# Nanobody substitutions against a putative bacterial endonuclease

The target is a putative bacterial endonuclease, or possibly one domain of it: MNWVVYVLRCADDSLYTGITKDIERRIYEHNECDQKGAKYTRARRPVKLVYQEPHEDRASASQREHAIKQLSRSQKLGLVNAS

The starting binder is a 126-residue nanobody: QVQLVESGGGLVQAGDSLRLSCAASGRTSSLYMMAWFRQAPGKEREFVAAIVLSYGFTYYADSVRGRFTISKDNAKNTVNLRMNSLKSEDTAIYYCAAVKNSGVTGRPEASDFDYWGQGTQVTVSS

Predicted starting complex, target first:
């Protein structure tokens, strides 16, 4: 069962990183669901998927998520644009 | 190839309800999402509501949330838009739209859709 590490671009042009097993459901939750979304993205809707990469398990996805969160904005944009 | 046929439009008074239907025919088994858009004279086509057919996820424009309900009839490849508490600003040509590609990356936009119906007129008088 595949995990996905993803990056969203928010309405204020900020970037949000997360992991999920179902990217379609998670994008829907971020944009439309008050209870299951994230506080950060709920305040900055609408959000748009700009990057994703598959991972075999949660541990791998979580390590990658953490690494992406440590990148500068310029570095994150490099990742997004290279995809 | 997919063909979309809207029905149910008409002239109603403010506060009334109306139900639009969109029947899909042709190669419909691969349809991912169906939606309603509307266009008033002199305005750009705007998003109204959408449903992801396999998941049942529903999207609504803020202007119709709480008043309009999109639903699907699994047996007929039909999507309905029930419009309650209609206002004069709801007057428009309503278009059904559909897409096969599951690559939706955010809230639905007109550019996401490949198939379009001819539209049905809804007129709400005050």
């Amino acid at each position: 069962m595949n995990w996905v590490v993803y990056v969203l671009r928010c309405a204020d042009d900020s970037l949000y990183t997360g992991i999920t097993k179902d990217i379609e459901r998670r994008i829907y939750e971020h944009n439309e669901c008050d209870q299951k979304g994230a506080k950060y993205t709920r305040a900055r809707r609408p959000v748009k998927l700009v990057y994703q990469e598959p991972h075999e398990d949660r541990a791998s996805a979580s390590q990658r998520e953490h690494a992406i969160k440590q990148l500068s904005r310029s570095q994150k944009l490099g990742l997004v644009n290279a995809s | 190839q997919v063909q979309l046929v809207e029905s149910g439009g008409g002239l109603v008074q403010a506060g009334d309800s109306l139900r639009l239907s969109c029947a899909a025919s042709g190669r419909t088994s691969s349809l991912y999402m169906m939606a309603w858009f509307r266009q008033a004279p002199g305005k750009e086509r705007e998003f109204v509501a959408a449903i992801v057919l396999s998941y049942g996820f529903t999207y609504y424009a803020d202007s119709v949330r709480g008043r309009f309900t999109i639903s699907k009839d699994n047996a007929k490849n039909t999507v309905n838009l029930r419009m309650n508490s209609l206002k004069s600003e709801d007057t428009a040509i309503y278009y059904c739209a559909a897409v096969k590609n599951s690559g939706v990356t955010g809230r639905p936009e007109a550019s996401d859709f490949d198939y379009w119906g001819q539209g049905t007129q809804v007129t709400v008088s005050s």

The site comprises target helix residues I23, E24, R25, I27, Y28, N31 and E32, strand residues K48 and L49, and loop residues D22 and P46. The nanobody meets it with all three CDR loops and framework R65, which pairs with target E32. Numbering is sequential along each chain rather than by an antibody scheme.

All structures and binding effects here are computed, and none has been measured. Each candidate is built from, and compared with, the best design so far, called the template. Substitutions always refer to the nanobody.

## F57Y and F113L

In CDR2, F57 rests against target R25 and Y28, while F113 in CDR3 makes no lasting contact. With F57Y and F113L, the candidate is less likely to bind, by the model. It has no reliable pose, so the contacts cannot show which substitution is responsible. The starting design remains the template.

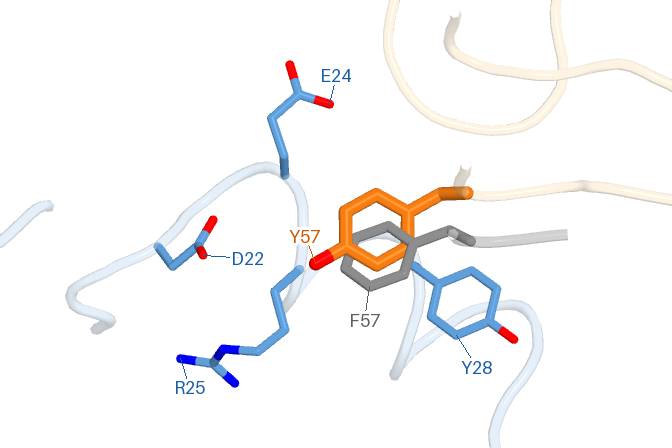
F57Y near target D22, E24, R25 and Y28, with the old side chain gray, the new one orange and target residues blue. Each close-up shows one of several predicted models, with close polar atoms joined by dashes; the text follows the consensus of the predictions, so the two can differ.

## V104I and R107S

Both positions lie in CDR3. V104 grazes target I27, whereas R107 lies against N31 and P46, hydrogen-bonds to the N31 backbone and forms a salt bridge with E32. Predicted affinity decreases sharply with V104I and R107S, and no dependable pose emerges. Serine lacks arginine's reach and charge, a plausible cause, although V104I may contribute.

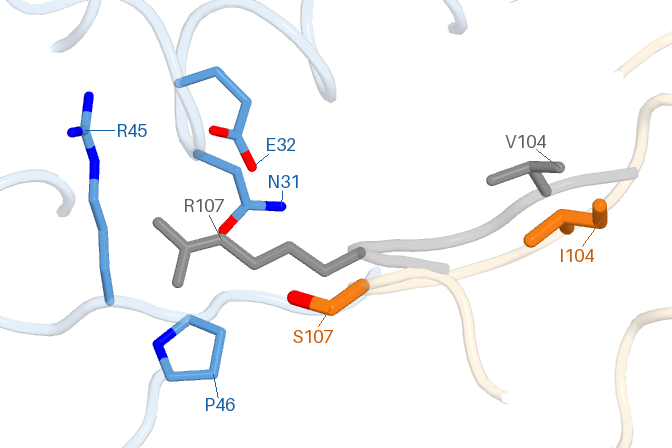
R107S and V104I, overlaid on the template's pose, near target N31, E32, R45 and P46.

## F57T and R107M

F57T replaces the ring against target R25 and Y28, and R107M replaces the arginine paired with target E32. The pair is expected to hurt badly, and the binder's placement becomes uncertain. Methionine keeps length without charge, and threonine covers less surface than phenylalanine; either loss could matter.

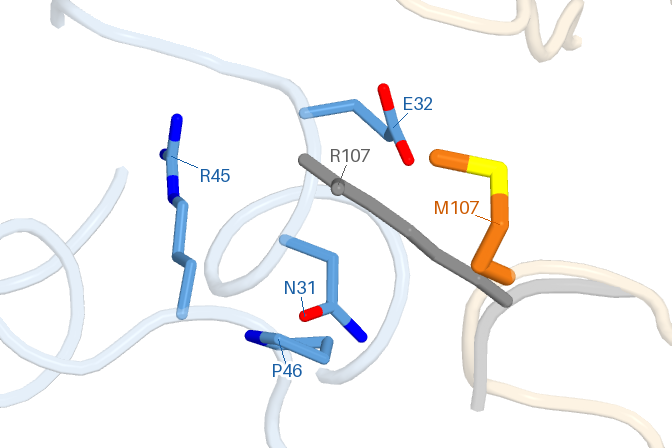
R107M, overlaid on the template's pose, beside target N31, E32, R45 and P46.

## F57Y and T105H

F57Y adds a hydroxyl to the ring against target R25 and Y28. T105H alters a CDR3 residue that touches target L49 and shares a backbone-to-backbone hydrogen bond with it. Together they are predicted to destabilize the complex. No trustworthy pose is found, and any mismatch between histidine's polar ring and L49 remains conjecture.

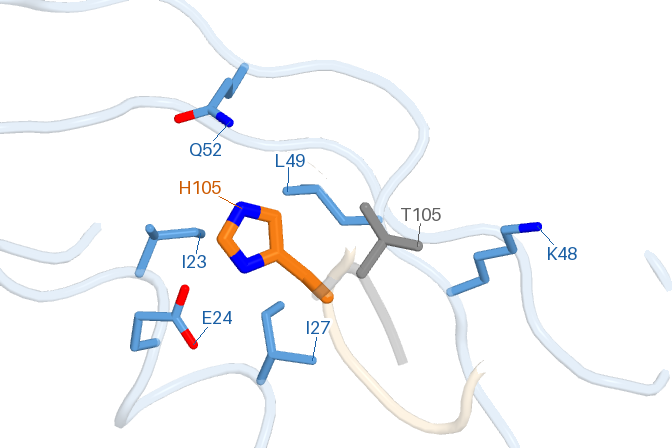
T105H among target I23, E24, I27, K48, L49 and Q52.

## Y55R, T58F and T105E

In CDR2, Y55 leans on target E24 and T58 brushes target Y28; in CDR3, T105 adjoins target L49. By the model, the candidate carrying Y55R, T58F and T105E is much less likely to bind. Its pose is unresolved. A carboxylate beside leucine may be costly, but the three effects cannot be separated.

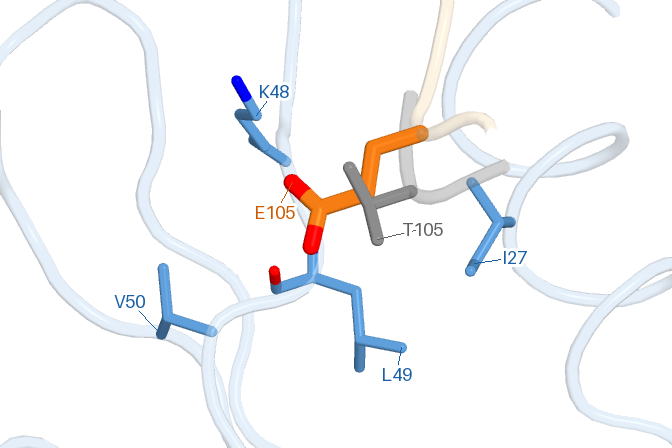
T105E, overlaid on the template's pose, near target I27, K48, L49 and V50.

## F57I

F57I alone exchanges the aromatic ring against target R25 and Y28 for a branched aliphatic side chain. Predicted affinity decreases steeply, leaving no reliable pose. Because isoleucine is also hydrophobic, the result suggests that this surface needs the broad, flat face of a ring.

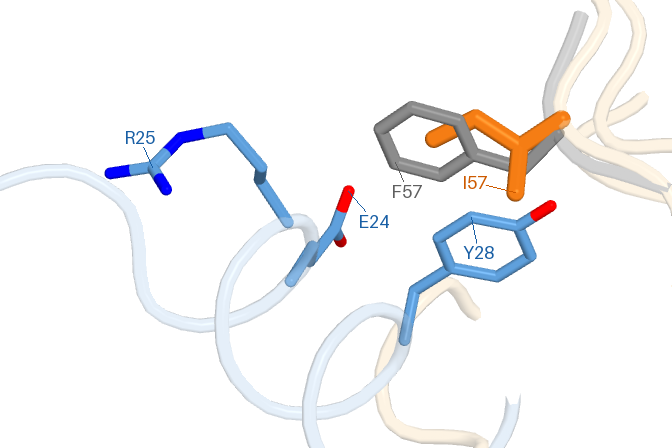
F57I, overlaid on the template's pose, beside target E24, R25 and Y28.

## Y32R and F57R

Y32 in CDR1 touches and hydrogen-bonds to target E24, and F57 covers target R25 and Y28. Introducing Y32R and F57R is predicted to destabilize the complex severely. The model settles on no clear arrangement. F57R removes the ring and puts positive charge near target R25, which could mask whatever Y32R does.

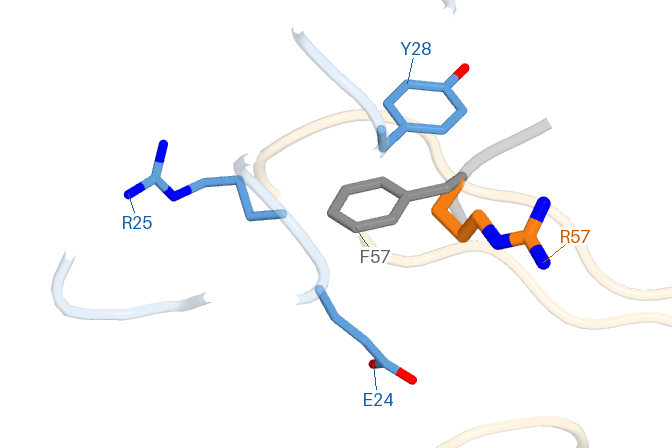
F57R near target E24, R25 and Y28.

## Y59L, T105Q and R107N

Y59 in CDR2 lies on target Y28 and E32, T105 on target L49, and R107 on target N31, P46 and E32. The combination of Y59L, T105Q and R107N is expected to hurt greatly and yields no credible pose. Losing an aromatic contact and a salt bridge together could account for this, though no substitution is isolated.

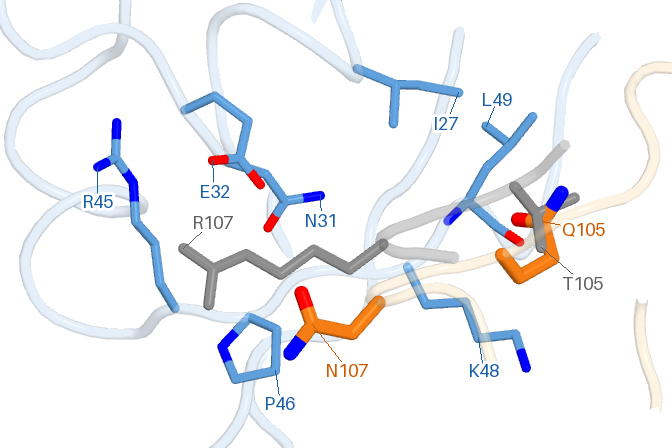
T105Q and R107N, overlaid on the template's pose, with target I27, N31, E32, P46 and L49 among their neighbors.

## S102K and G106D

Within CDR3, S102 makes marginal contact with target E24, and G106 with target I27, N31 and V47. With S102K and G106D, predicted affinity decreases markedly and the pose is undetermined. Aspartate may not fit where glycine approaches the target, but the lysine could also contribute. The template is still the starting design.

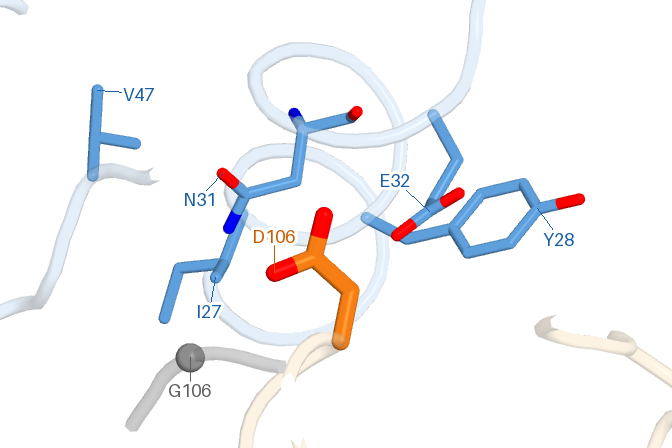
G106D, overlaid on the template's pose, near target I27, Y28, N31, E32 and V47.

## Y55R and F57Y

Y55R and F57Y change two CDR2 rings, the first resting on target E24 and the second on target R25 and Y28. This candidate is more likely to bind, by the model, and becomes the template.

R55 forms salt bridges with target D22 and E24, and Y57 adds E24 to its contacts. Binder Y59 now reaches target N31, and binder Y60 gains a backbone hydrogen bond to target E32. Meanwhile, T105 loses its hydrogen bond and packing with target L49, and R107 its packing with target N31. Charge pairing by R55 is the likeliest source of the gain, since F57Y also appears in two weaker candidates.

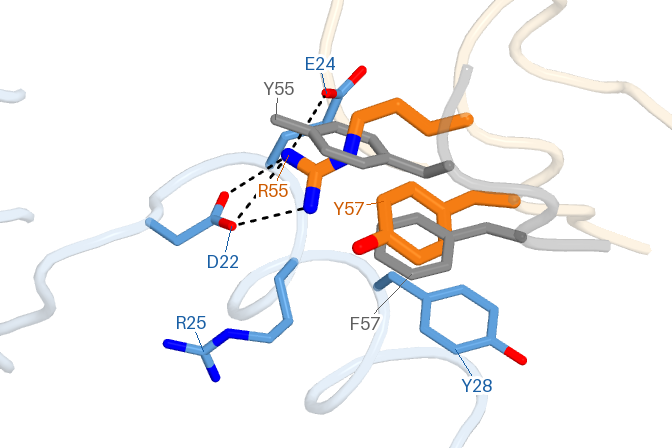
Y55R and F57Y facing target D22, E24, R25 and Y28.

## V52H and R55Y

V52H alters a CDR2 residue at the fringe of target E24, while R55Y returns the arginine bridging target D22 and E24 to tyrosine. The complex is predicted to be strongly destabilized, with no dependable pose. Loss of the salt bridges is a likely factor, and histidine may also crowd E24.

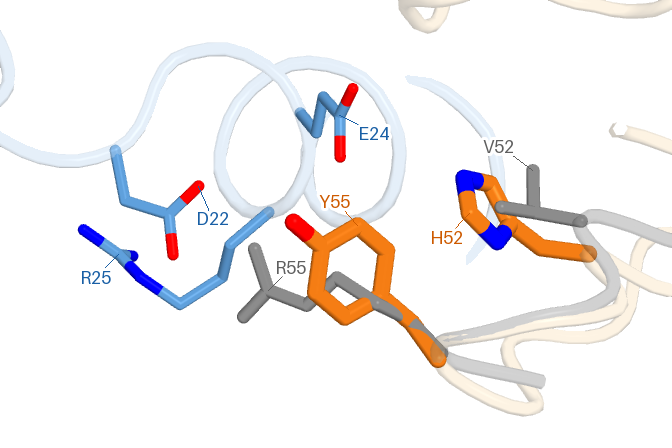
R55Y and V52H near target D22, E24 and R25.

## R55D and T105S

R55D reverses the charge paired with target D22 and E24, and T105S trims a residue now only lightly touching target I27 and L49. The model rates this candidate far less likely to bind and cannot place it reliably. Repulsion between D55 and the two target carboxylates is the simplest explanation, although T105S is not tested alone.

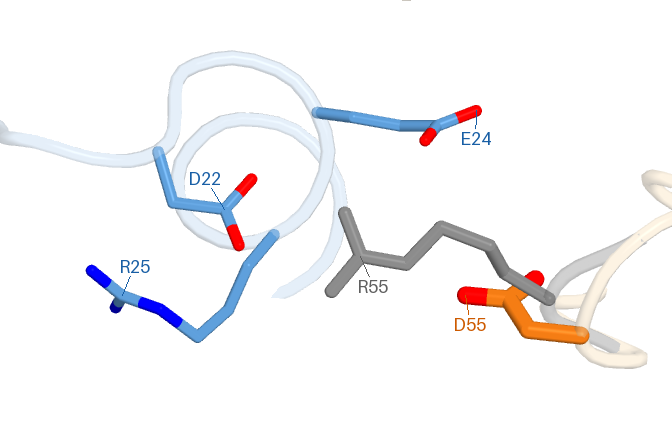
R55D, overlaid on the template's pose, beside target D22, E24 and R25.

## D112E

D112 in CDR3 has no persistent target contact, and D112E lengthens it by one methylene group. Predicted affinity increases, and the substitution is carried forward. E112 forms a salt bridge with target K48, and binder R107 gains a backbone hydrogen bond to the same lysine. With the charge unchanged, the extra reach probably explains the benefit.

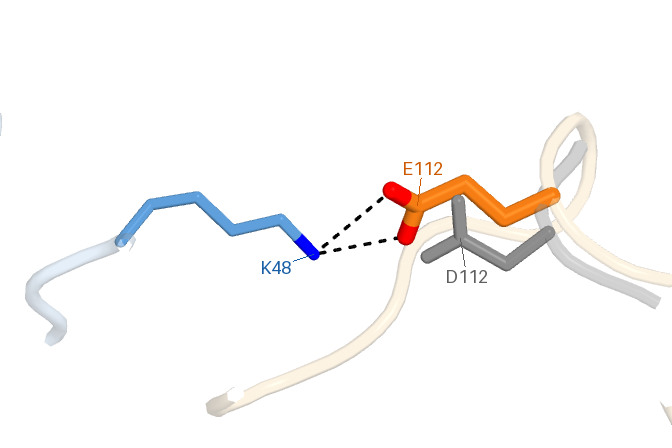
D112E next to target K48.

## G106E

G106E places an acidic side chain where glycine skims target I27, N31 and V47. On its own, it is expected to hurt severely, and no clear pose results. Crowding, unfavorable charge or lost backbone flexibility could each be responsible.

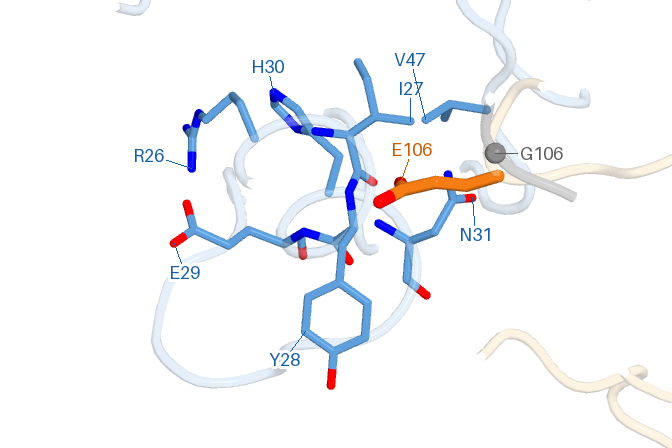
G106E, overlaid on the template's pose, with target I27, Y28, N31 and V47 among its neighbors.

## G106K

G106K puts a basic side chain at the same position, next to target I27, N31 and V47. Predicted affinity again decreases sharply, without a reliable pose. Since both charges fare poorly, the position probably needs glycine's small size or flexibility, though no neutral replacement is tested.

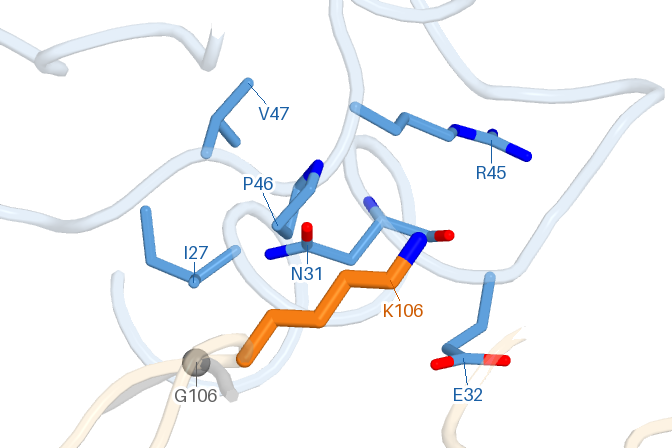
G106K, overlaid on the template's pose, near target I27, N31, E32, R45, P46 and V47.

## P108L and E112P

In CDR3, P108 sits at the edge of target K48, and E112 forms a salt bridge with it. P108L and E112P together are predicted to destabilize the complex greatly, and the pose is uncertain. Proline cannot supply the charge pair, and removing one proline while adding another may reshape the loop. The template is unchanged.

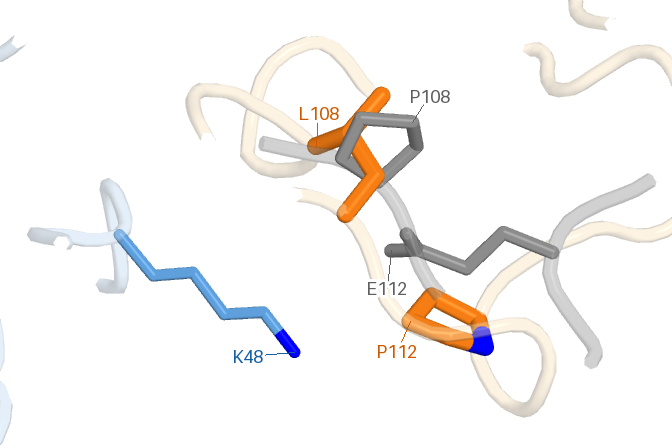
P108L and E112P near target K48.

## T105I and F113L

T105I changes a residue that rests on target L49 in the current template, and F113L one without steady target contact. The pair is expected to help, and both enter the template. I105 contacts target I23, E24, I27 and L49, while L113 still makes no lasting contact. Isoleucine probably suits this largely nonpolar patch better than threonine does, though an indirect effect of F113L cannot be excluded.

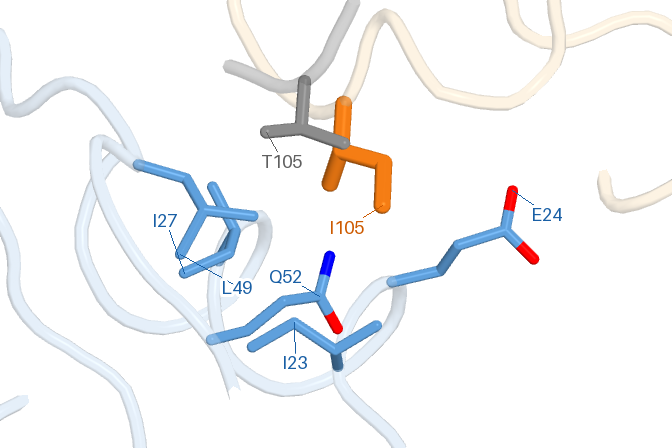
T105I among target I23, E24, I27, L49 and Q52.

## Y32R, Y57F and I105L

Y32 hydrogen-bonds to target E24, Y57 lies across target E24, R25 and Y28, and I105 covers target I23, E24, I27 and L49. With Y32R, Y57F and I105L, the candidate is more likely to bind, by the model, and replaces the template.

R32 forms a salt bridge with target E24, and F57 keeps the same three contacts. L105 retains target I23, E24 and I27, gives up L49 and adds a backbone hydrogen bond to K48. The new charge pair plausibly contributes, this time with a ring still present at position 57.

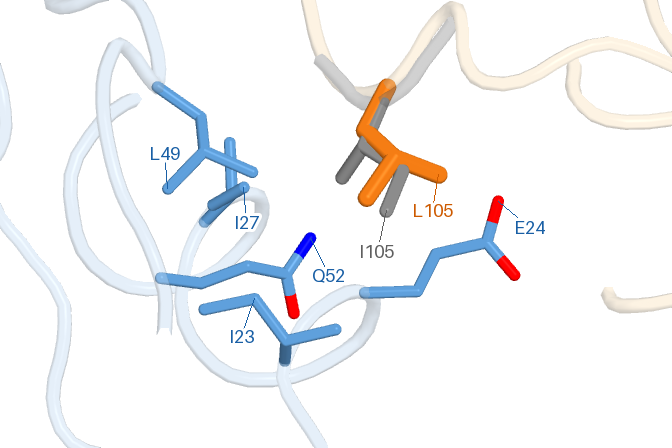
I105L among target I23, E24, I27, L49 and Q52.

## F57Y, G103S and L105I

F57 contacts target E24, R25 and Y28; G103 in CDR3 has no stable partner; and L105 contacts target I23, E24, I27 and K48. With F57Y, G103S and L105I, predicted affinity is essentially unchanged, and the template is retained.

Y57 keeps the ring's contacts, S103 gains none, and I105 touches only target I27 and L49. Barring offsetting effects, this suggests that the two rings and the two aliphatic residues are nearly interchangeable here, and that R32 supplied much of the preceding gain.

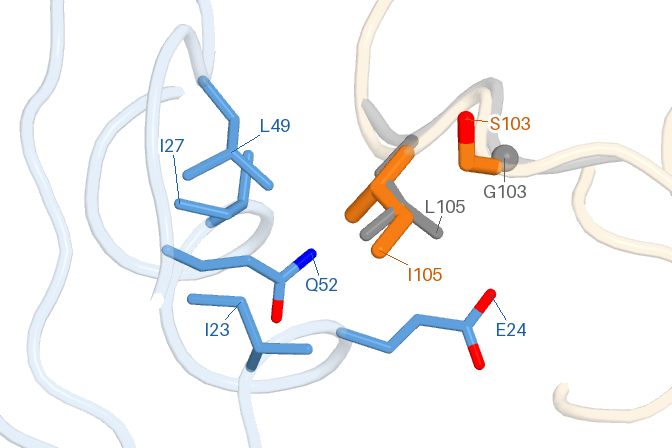
L105I and G103S near target I23, E24, I27, L49 and Q52.

## The resulting design

The best design carries Y32R, Y55R, T105L, D112E and F113L: QVQLVESGGGLVQAGDSLRLSCAASGRTSSLRMMAWFRQAPGKEREFVAAIVLSRGFTYYADSVRGRFTISKDNAKNTVNLRMNSLKSEDTAIYYCAAVKNSGVLGRPEASELDYWGQGTQVTVSS

By the model, it is far more likely to bind than the starting nanobody, and its interface is predicted with confidence.

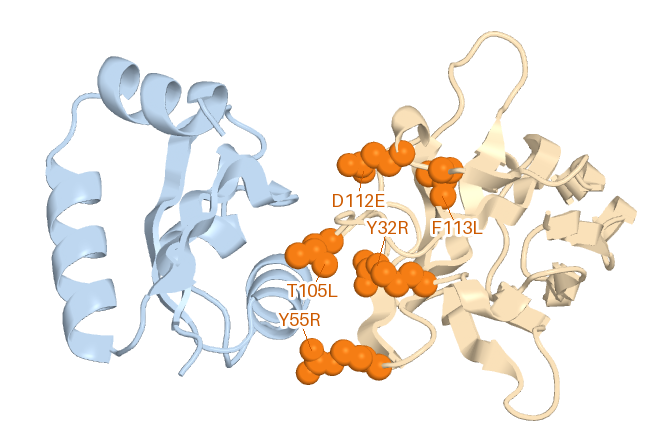
The final complex, with the target pale blue, the binder pale orange and side chains that differ from the start as orange spheres.

## What the target wants from a binder

The predictions favor complementary charges around aromatic and aliphatic contacts. Binder R32 and R55 pair with target E24, and R55 also with target D22. Framework R65 pairs with target E32, and glutamate at binder position 112 reaches target K48 where aspartate does not.

Binder position 57 favors phenylalanine or tyrosine against target E24, R25 and Y28, and position 105 favors leucine or isoleucine near target I27. Binder V52 against target E24, Y59 against target Y28, N31 and E32, and Y60's backbone hydrogen bond to E32 add further contacts. R107, which ends up against target P46 and K48, appears worth keeping, although it is only ever replaced alongside other substitutions.

The clearest things to avoid, by the model, are loss of the ring at binder position 57 and a bulky, charged side chain in place of G106. Evidence from combined substitutions also argues against an acid at position 55, polar replacements at 105 and rearranging the prolines in CDR3.